Designing a minibinder for a HicB family protein

The target is a HicB family protein from the Parcubacteria group.

Target sequence: MKYKNTLNKGSVRYIIFEEDNVWYGVALEFNIVESGDNPIEVLSLLFESIEGYIETARKIKSRPMPLNQKPDKEYEDMWQRMYFV

Starting binder: MEEKEKKIYILIEEEPEDDEDLDLEDLVKLDKEFAIEELARLLKGASSGNIEDALAIFGLDFEEDENGEDVEIYRLRIKTKSGIKMKIIIVIER

Structure prediction before any mutation:
């Protein structure tokens, strides 16, 4: 079992940050990115997107890879830089 | 001390307990109302510069760490209504 996330088990990393007065929310393992005017809006959009992503994955009985994507380099770098500050 | 252009990063990861299988749907769907509300209070406090008030609202175990002139770091552990533990790191760069 090499995959962290399956249809029934998982853990996801999230980053919320502001850049140029725009708030972004990222779910790293799904490569989902949302943006908005404030962090409350972004969090709501992000989790709504994650919910829909998982619902779709369950309907099509998705393979593990879509739930365990390699995060885009810029967000993985951001996580590693900030996590180990 | 000036004030503007601080950069705020909130890093969140789920901490499953030993021997506990986490249902991905439960982590995201059932707890989002609690997690969103708590995270929103943190982000509002951090973005307004009133981080102390935001941290006090949680009433949870937290650690202030590495508070310097250039960087403030706060580490929190919260537990959702369904019992999922989340580790939150707030990084404020000036």
């Amino acid at each position: 079992m090499k995959y962290k996330n399956t249809l029934n088990k998982g853990s996801v990393r999230y980053i919320i940050f502001e850049e140029d007065n725009v708030w972004y929310g990222v779910a790293l393992e799904f490569n989902i990115v949302e943006s908005g005017d404030n962090p409350i809006e972004v969090l709501s959009l992000l989790f709504e997107s994650i919910e829909g992503y998982i619902e779709t994955a369950r309907k099509i009985k998705s393979r593990p890879m879509p739930l365990n994507q390699k995060p885009d380099k810029e967000y993985e770098d951001m996580w590693q830089r900030m996590y180990f500050v | 001390m000036e004030e503007k252009e601080k950069k705020i990063y909130i890093l969140i990861e789920e901490e499953p307990e030993d021997d506990e299988d986490l249902d991905l749907e439960d982590l995201v769907k059932l707890d989002k109302e609690f997690a969103i509300e708590e995270l929103a209070r943190l982000l509002k406090g951090a973005s307004s510069g009133n981080i102390e008030d935001a941290l006090a609202i949680f009433g949870l175990d937290f650690e202030e760490d590495e508070n310097g002139e250039d960087v403030e770091i706060y580490r929190l552990r919260i537990k959702t209504k369904s019992g999922i533990k989340m580790k939150i790191i707030i990084v404020i760069e000036r």

All structures and outcomes here are computed, not measured, with each verdict on binding drawn from a predicted interface.

1. What happens with arginine in place of the binder's Tyr9 and Glu25, and leucine in place of Ile89? Prediction: binding is expected to weaken, so the starting design stays as the parent. On the first strand, Arg9 loses tyrosine's contact with target Met78 and sits near target Arg81. On the helix, Arg25 trades a salt bridge with target Arg58 for another pairing of like charges. Leu89 still touches target Tyr83, so repulsion is the likeliest cause.

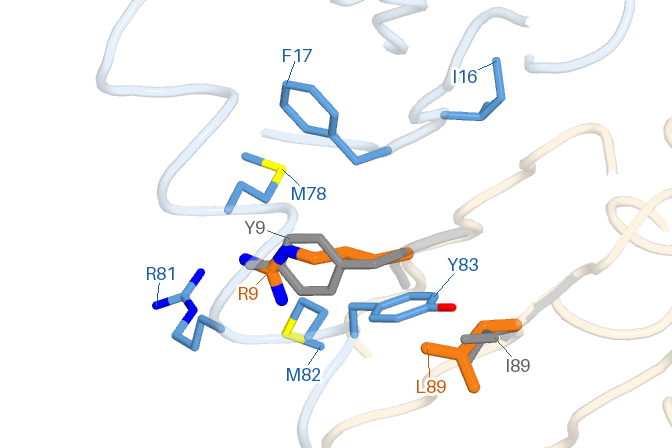
Arginine for Tyr9 and leucine for Ile89 near target Phe17, Arg81, Met82 and Tyr83, with old side chains gray, new ones orange and target residues blue. Throughout, dashed lines are the polar contacts of just the one model drawn; the text follows the consensus of the predictions, so the two can differ.

2. How about valine alone in place of Ile89, on the binder's fourth strand? Prediction: affinity is about the same in the model, and the parent stays. The smaller side chain still reaches target Tyr83. Binder Glu13 stops packing against that ring, at no evident cost.

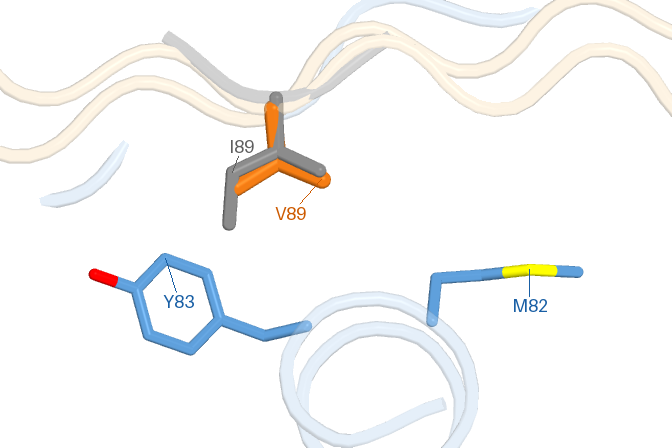
Valine in place of Ile89, beside target Met82 and Tyr83.

3. What if the binder's helix has leucine in place of Lys29, valine in place of Leu39 and methionine in place of Leu43? Prediction: the effect is neutral, and the mutations are not kept. Position 29 has no lasting target contact either way. Val39 still meets target Leu43, and Met43 still lies against target Ile16, Trp23 and Pro39, suggesting that this hydrophobic patch accepts several shapes.

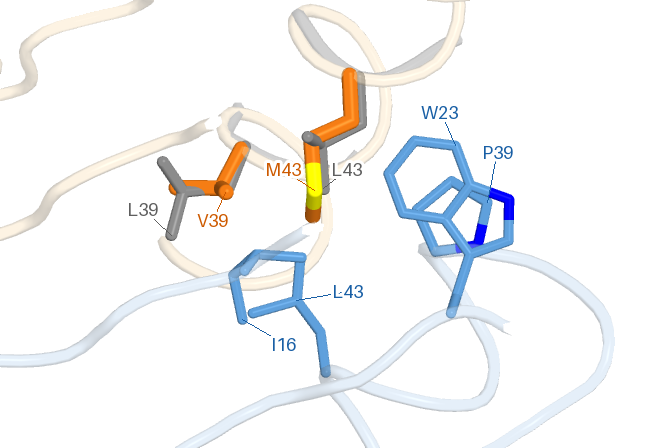
Methionine for Leu43 and valine for Leu39, with target Ile16, Trp23, Pro39 and Leu43.

4. Does valine in place of Ile8, on the binder's first strand, matter? Prediction: the variant is about as likely to bind as the parent, which stays. Both side chains only graze target Ile16, Phe17 and Glu18, so there is probably little packing to lose.

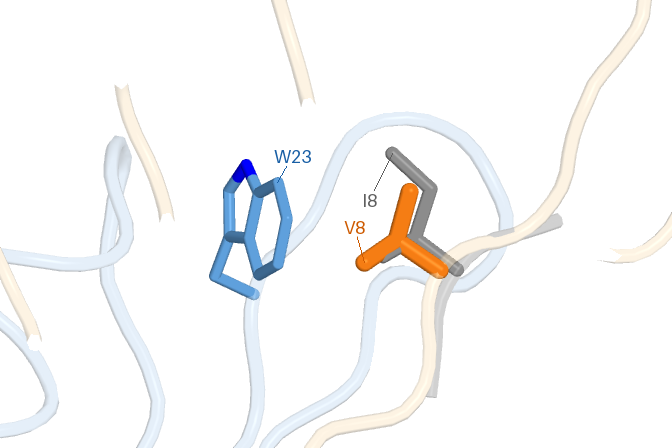
Valine in place of Ile8, with target Trp23.

5. What comes of glutamine in place of the binder's Tyr9, aspartate in place of Leu22 and glutamate in place of Leu24? Prediction: the variant is far less likely to bind and is dropped. The model finds no reliable arrangement for the complex. In the parent, Tyr9 covers target Phe17, Met78 and Met82, Leu22 makes a backbone hydrogen bond with target Gly10, and Leu24 rests on target Gly10 and Ile54. Polar replacements plausibly suit those hydrophobic surfaces poorly, though no single mutation can be blamed.

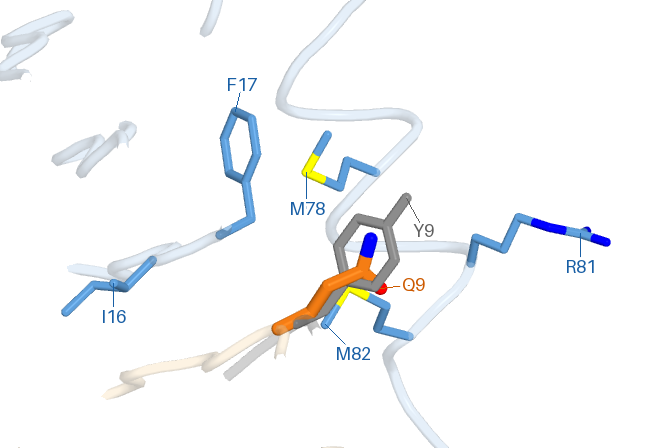
Glutamine in place of Tyr9, with target Phe17, Met78, Arg81 and Met82.

6. Does leucine in place of Ile36 change things on the binder's helix? Prediction: binding is essentially unchanged in the model, so isoleucine stays. The contact moves from target Leu43 and Ser44 to target Phe47, a turn along the same target helix, apparently an even exchange.

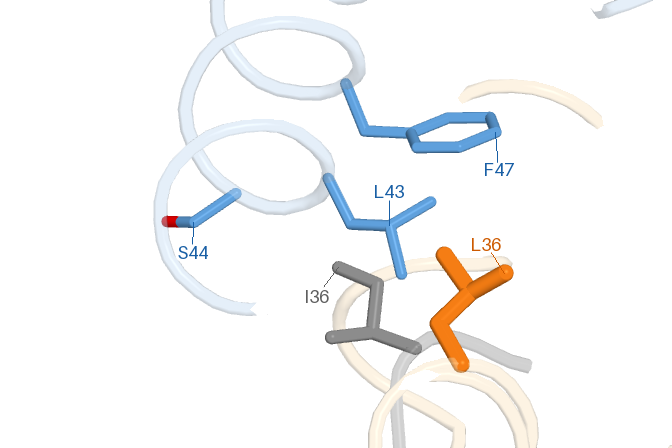
Leucine in place of Ile36, with target Leu43, Ser44 and Phe47.

7. And leucine in place of Phe34, on the same binder helix? Prediction: it is expected neither to help nor to hurt, and is not kept. Neither side chain makes a consistent contact with the target.

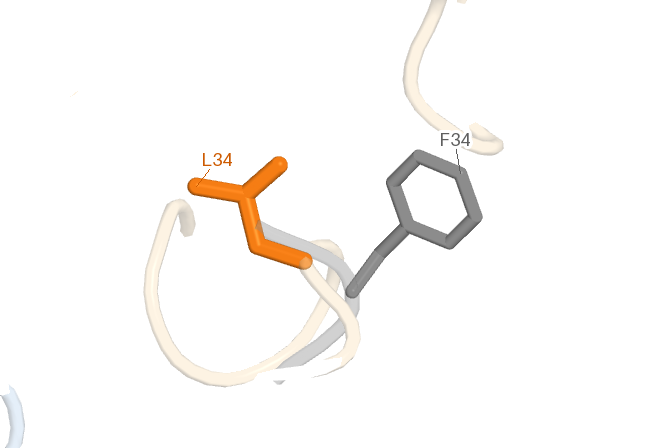
Leucine in place of Phe34, with no target residue close enough to draw.

8. What about proline in place of the binder's Asp23, leucine in place of Ala35 and valine in place of Ile89? Prediction: affinity is higher in the model, and this variant becomes the parent. In the loop before the helix, Pro23 gives up aspartate's packing on target Asn8 and salt bridge with target Arg58. Leu35 reaches target Phe47, which alanine did not, and binder Arg75 gains hydrogen bonds to the backbone of target Tyr83 and Val85. Val89 was neutral alone, so the added packing or a stiffer loop may be responsible, but the two are not tested separately.

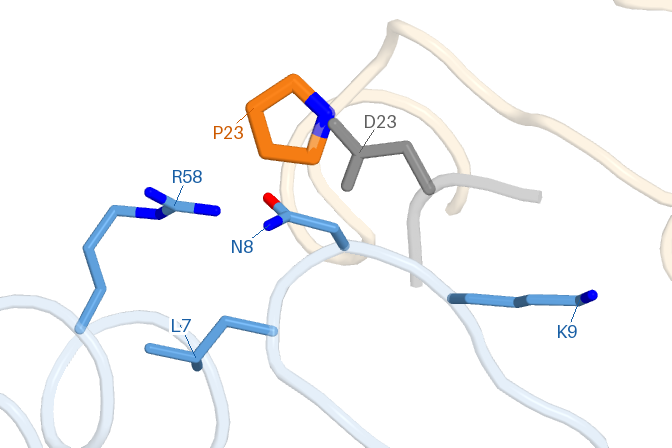
Proline in place of Asp23, with target Leu7, Asn8, Lys9 and Arg58.

9. What does tryptophan in place of the binder's Pro23 do? Prediction: the effect is close to nil, and proline stays. Where proline only brushes the target, the large ring packs against target Asn5, Asn8, Lys9, Gly10 and Ile54, while binder Val28 loses target Ile50. The contacts do not explain why the extra coverage brings no gain.

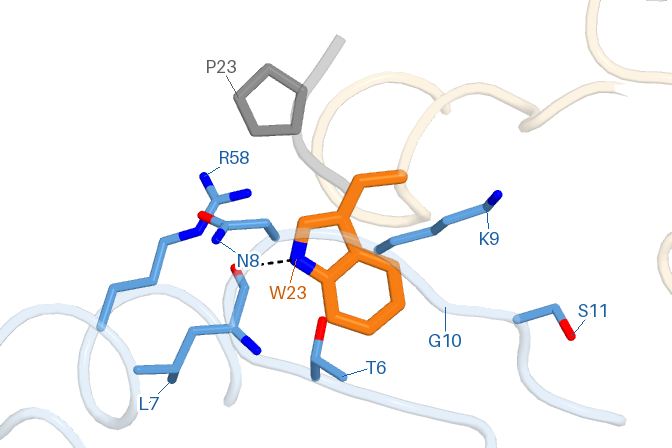
Tryptophan in place of Pro23, with the old binder laid onto the new pose, near target Asn8, Lys9 and Gly10.

10. How does the binder fare with aspartate in place of both Glu13 and Glu25, and proline in place of Val91? Prediction: the effect is strongly negative, and the parent stays. No dependable pose emerges. Shorter acids may fail to reach target Tyr83, which Glu13 hydrogen bonds to, and target Arg58, the salt bridge partner of Glu25. Proline, lacking a backbone NH, could also disrupt the strand where Val91 meets target Met82.

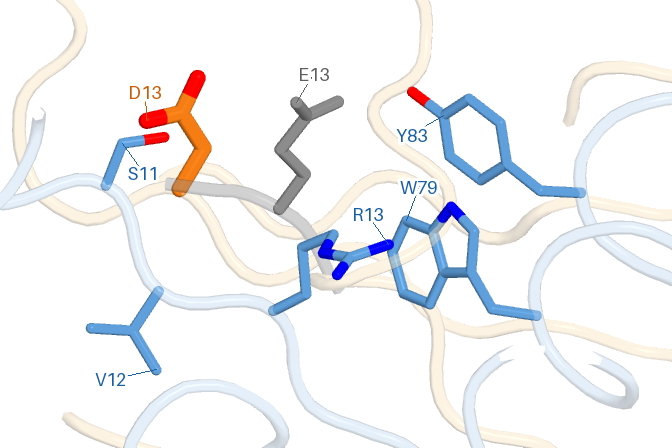
Aspartate in place of Glu13, laid onto the parent's pose, with target Arg13, Trp79 and Tyr83.

11. What follows from threonine in place of the binder's Ile10, glutamate in place of Ile12 and leucine in place of Glu25? Prediction: the model makes this variant far less likely to bind, and it is set aside. Its placement on the target is uncertain. The parent's Ile10 and Ile12 pair backbone to backbone with target Ile16 and Tyr14, and Ile12 also packs on that tyrosine. More polar side chains may unsettle this strand pairing, and Leu25 cannot form the salt bridge with target Arg58.

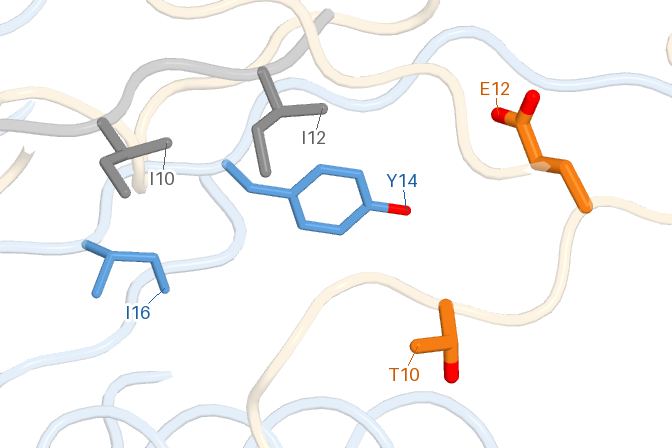
Glutamate for Ile12 and threonine for Ile10, laid onto the parent's pose, with target Tyr14 and Ile16.

12. Does leucine in place of Ile73, on the binder's third strand, make a difference? Prediction: expected affinity holds level, and the parent stays. Isoleucine packs against target Val85, while leucine only skims it and target Met82, so that contact seems to contribute little.

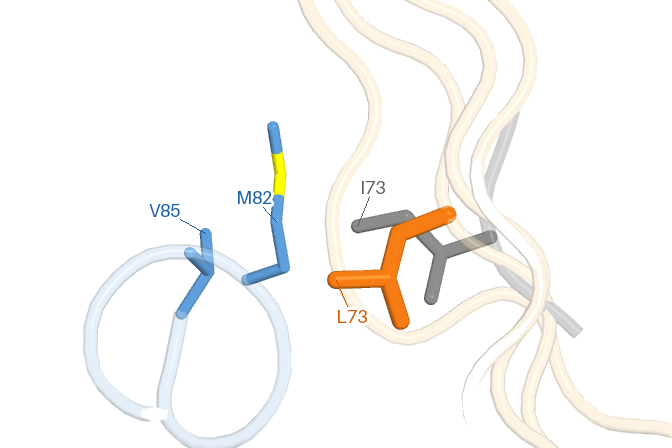
Leucine in place of Ile73, with target Met82 and Val85.

13. What if the binder's first strand has asparagine in place of Leu11, glutamine in place of Ile12 and phenylalanine in place of Glu13? Prediction: binding is expected to be much weaker, and nothing carries forward. The model cannot settle on a pose. In the parent, Leu11 nestles among target Ile15, Trp79, Met82 and Tyr83, and Ile12 lies on target Tyr14. Amides probably fit these nonpolar sites badly, and Phe13 cannot make glutamate's hydrogen bond to target Tyr83.

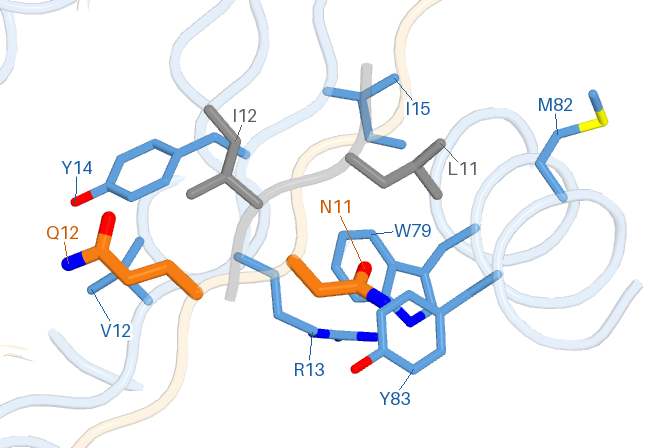
Asparagine for Leu11 and glutamine for Ile12, laid onto the parent's pose, with target Tyr14, Ile15, Trp79, Met82 and Tyr83.

14. What about lysine in place of the binder's Ile8, leucine in place of Glu13 and isoleucine in place of Pro23? Prediction: the mutations are expected to hurt a great deal and are discarded. The binder shifts, with Leu11 now pairing with target Ile16, as Ile10 does in the parent, and Tyr9 leaving target Phe17, Met78 and Met82. Leu13 meets target Tyr14 instead of Arg13, Trp79 and Tyr83, while Lys8 and Ile23 hardly touch the target. Glu13 may help hold the strand in register, though it is never changed alone.

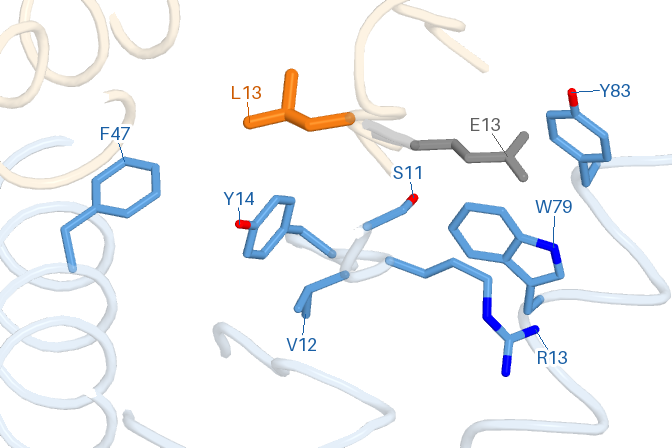
Leucine in place of Glu13, with target Arg13, Tyr14, Trp79 and Tyr83.

15. What does leucine in place of Glu14, on the binder's first strand, do? Prediction: modelled affinity is much higher, and this variant becomes the parent. Glutamate hydrogen bonds to target Ser11, Val12 and Tyr14. Leucine makes a backbone-to-backbone bond with target Val12 and packs against both Val12 and Tyr14. Binder Leu24 also gains target Leu7 and Leu67, and binder Leu27 gains target Ser11. Replacing a partly buried charge with a hydrophobic group plausibly lets this region close more snugly.

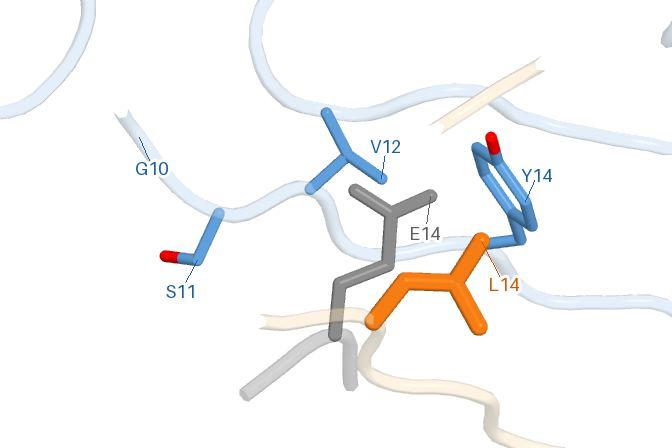
Leucine in place of Glu14, with target Ser11, Val12 and Tyr14.

16. How do phenylalanine in place of the binder's Leu11, proline in place of Leu24 and lysine in place of Leu30 fare? Prediction: the effect is negative, so the parent stays. Phe11 adds contacts with target Ile15 and Met78, and position 30 remains clear of the target. Pro24 loses leucine's packing on target Asn5, Phe30 and Leu67, along with its backbone hydrogen bond to target Leu7. That loss is a plausible cause, though the bulkier Phe11 may contribute.

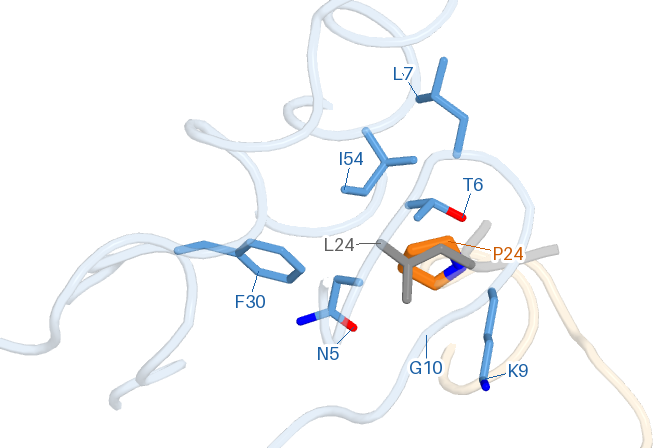
Proline in place of Leu24, with target Asn5, Leu7, Phe30 and Ile54.

17. Does valine in place of Asp26, on the binder's helix, matter? Prediction: the variant is less likely to bind, by the model, and is not kept. Neither residue holds a target contact, yet binder Leu14 and Val28 both lose their packing on target Val12. The cause is presumably indirect, perhaps because aspartate suits the start of a helix better than valine does.

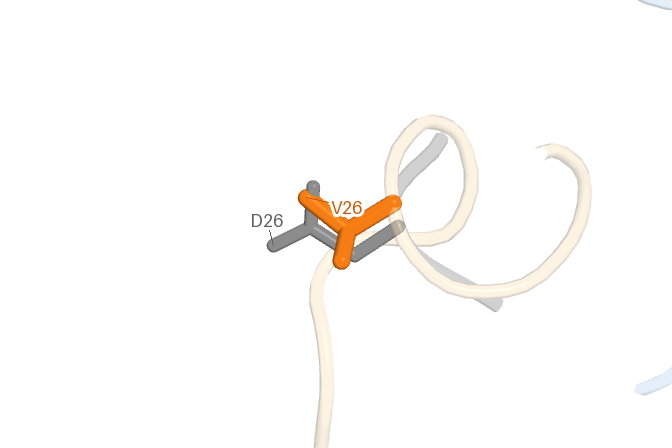
Valine in place of Asp26, with no target residue near enough to show.

18. What happens with phenylalanine in place of both Leu11 and Glu25 of the binder, and valine in place of Leu22? Prediction: expected affinity is lower, and the parent stays. Phe11 again adds target Ile15 and Met78, and position 22 remains at the fringe. Phe25 packs on target Ile54, Glu55 and Arg58 but forfeits the salt bridge, while binder Leu14 comes away from target Val12 and Tyr14. These losses may outweigh the added aromatic packing.

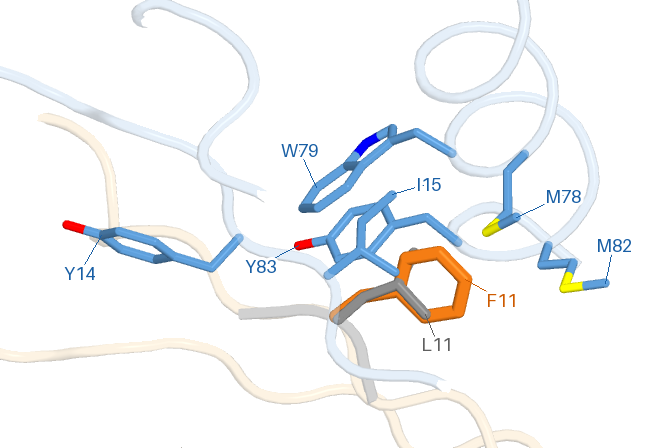
Phenylalanine in place of Leu11, with target Ile15, Met78, Trp79, Met82 and Tyr83.

19. What comes of tyrosine in place of the binder's Leu24, isoleucine in place of Val28 and valine in place of Ile73? Prediction: binding is expected to weaken sharply, and the variant is dropped. Tyr24 hydrogen bonds to the backbone of target Thr6 and Lys9 but lacks leucine's contacts with target Phe30 and Leu67. Ile28 loses target Val12 and Ile54, binder Leu14 also loses Val12, and Val73 keeps target Val85. The larger helix residues may be too bulky for this closely packed region.

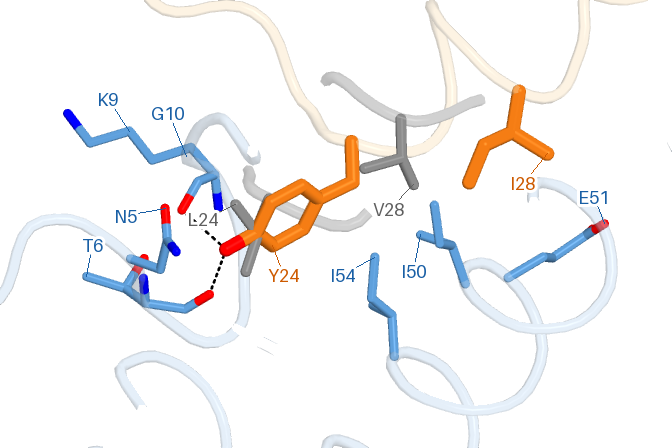
Tyrosine for Leu24 and isoleucine for Val28, with target Thr6, Lys9, Ile50 and Ile54.

The best design overall is variant 15, with leucine in place of Glu14, proline in place of Asp23, leucine in place of Ala35 and valine in place of Ile89. Its modelled interface is confident, and it is predicted to bind far better than the starting design.

Final binder: MEEKEKKIYILIELEPEDDEDLPLEDLVKLDKEFLIEELARLLKGASSGNIEDALAIFGLDFEEDENGEDVEIYRLRIKTKSGIKMKIVIVIER

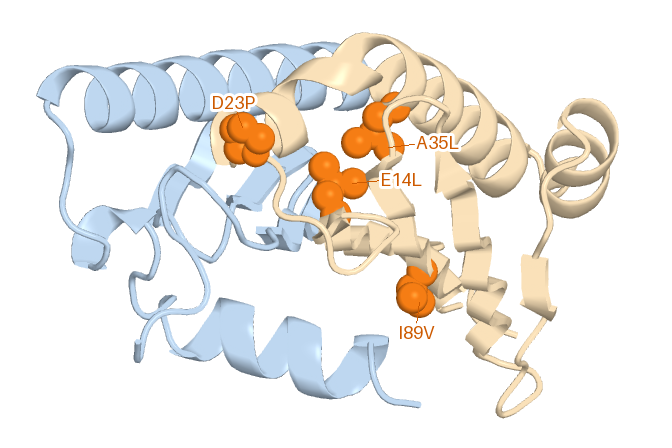
The whole final complex, with the target pale blue, the binder pale orange and the side chains that differ from the start as orange spheres.

So what does this target want? The predictions favor a binder strand that pairs with target Val12, Tyr14 and Ile16. The clearest single gain comes from leucine at binder position 14, against target Val12 and Tyr14. Along that strand they also favor tyrosine at 9 and leucine at 11 against the hydrophobic surface around target Met82, isoleucine at 10 and 12, and glutamate at 13 for target Tyr83, although these preferences come from combined mutations.

On the binder's helix, the predictions favor leucine at 24 and valine at 28 near target Ile54, glutamate at 25 opposite target Arg58, and aspartate at 26, even without a target contact. Leucine at 35, against target Phe47, belongs to an improved combination. Binder positions 8, 34, 36, 39, 43, 73 and 89 tolerate modest hydrophobic swaps.

The predictions argue against positive charges facing target Arg58 or Arg81, polar residues at the strand's hydrophobic positions, and proline or a bulky ring at binder position 24. They also discourage loosening binder Leu14 from target Val12, a loss shared by every weaker variant of the final design.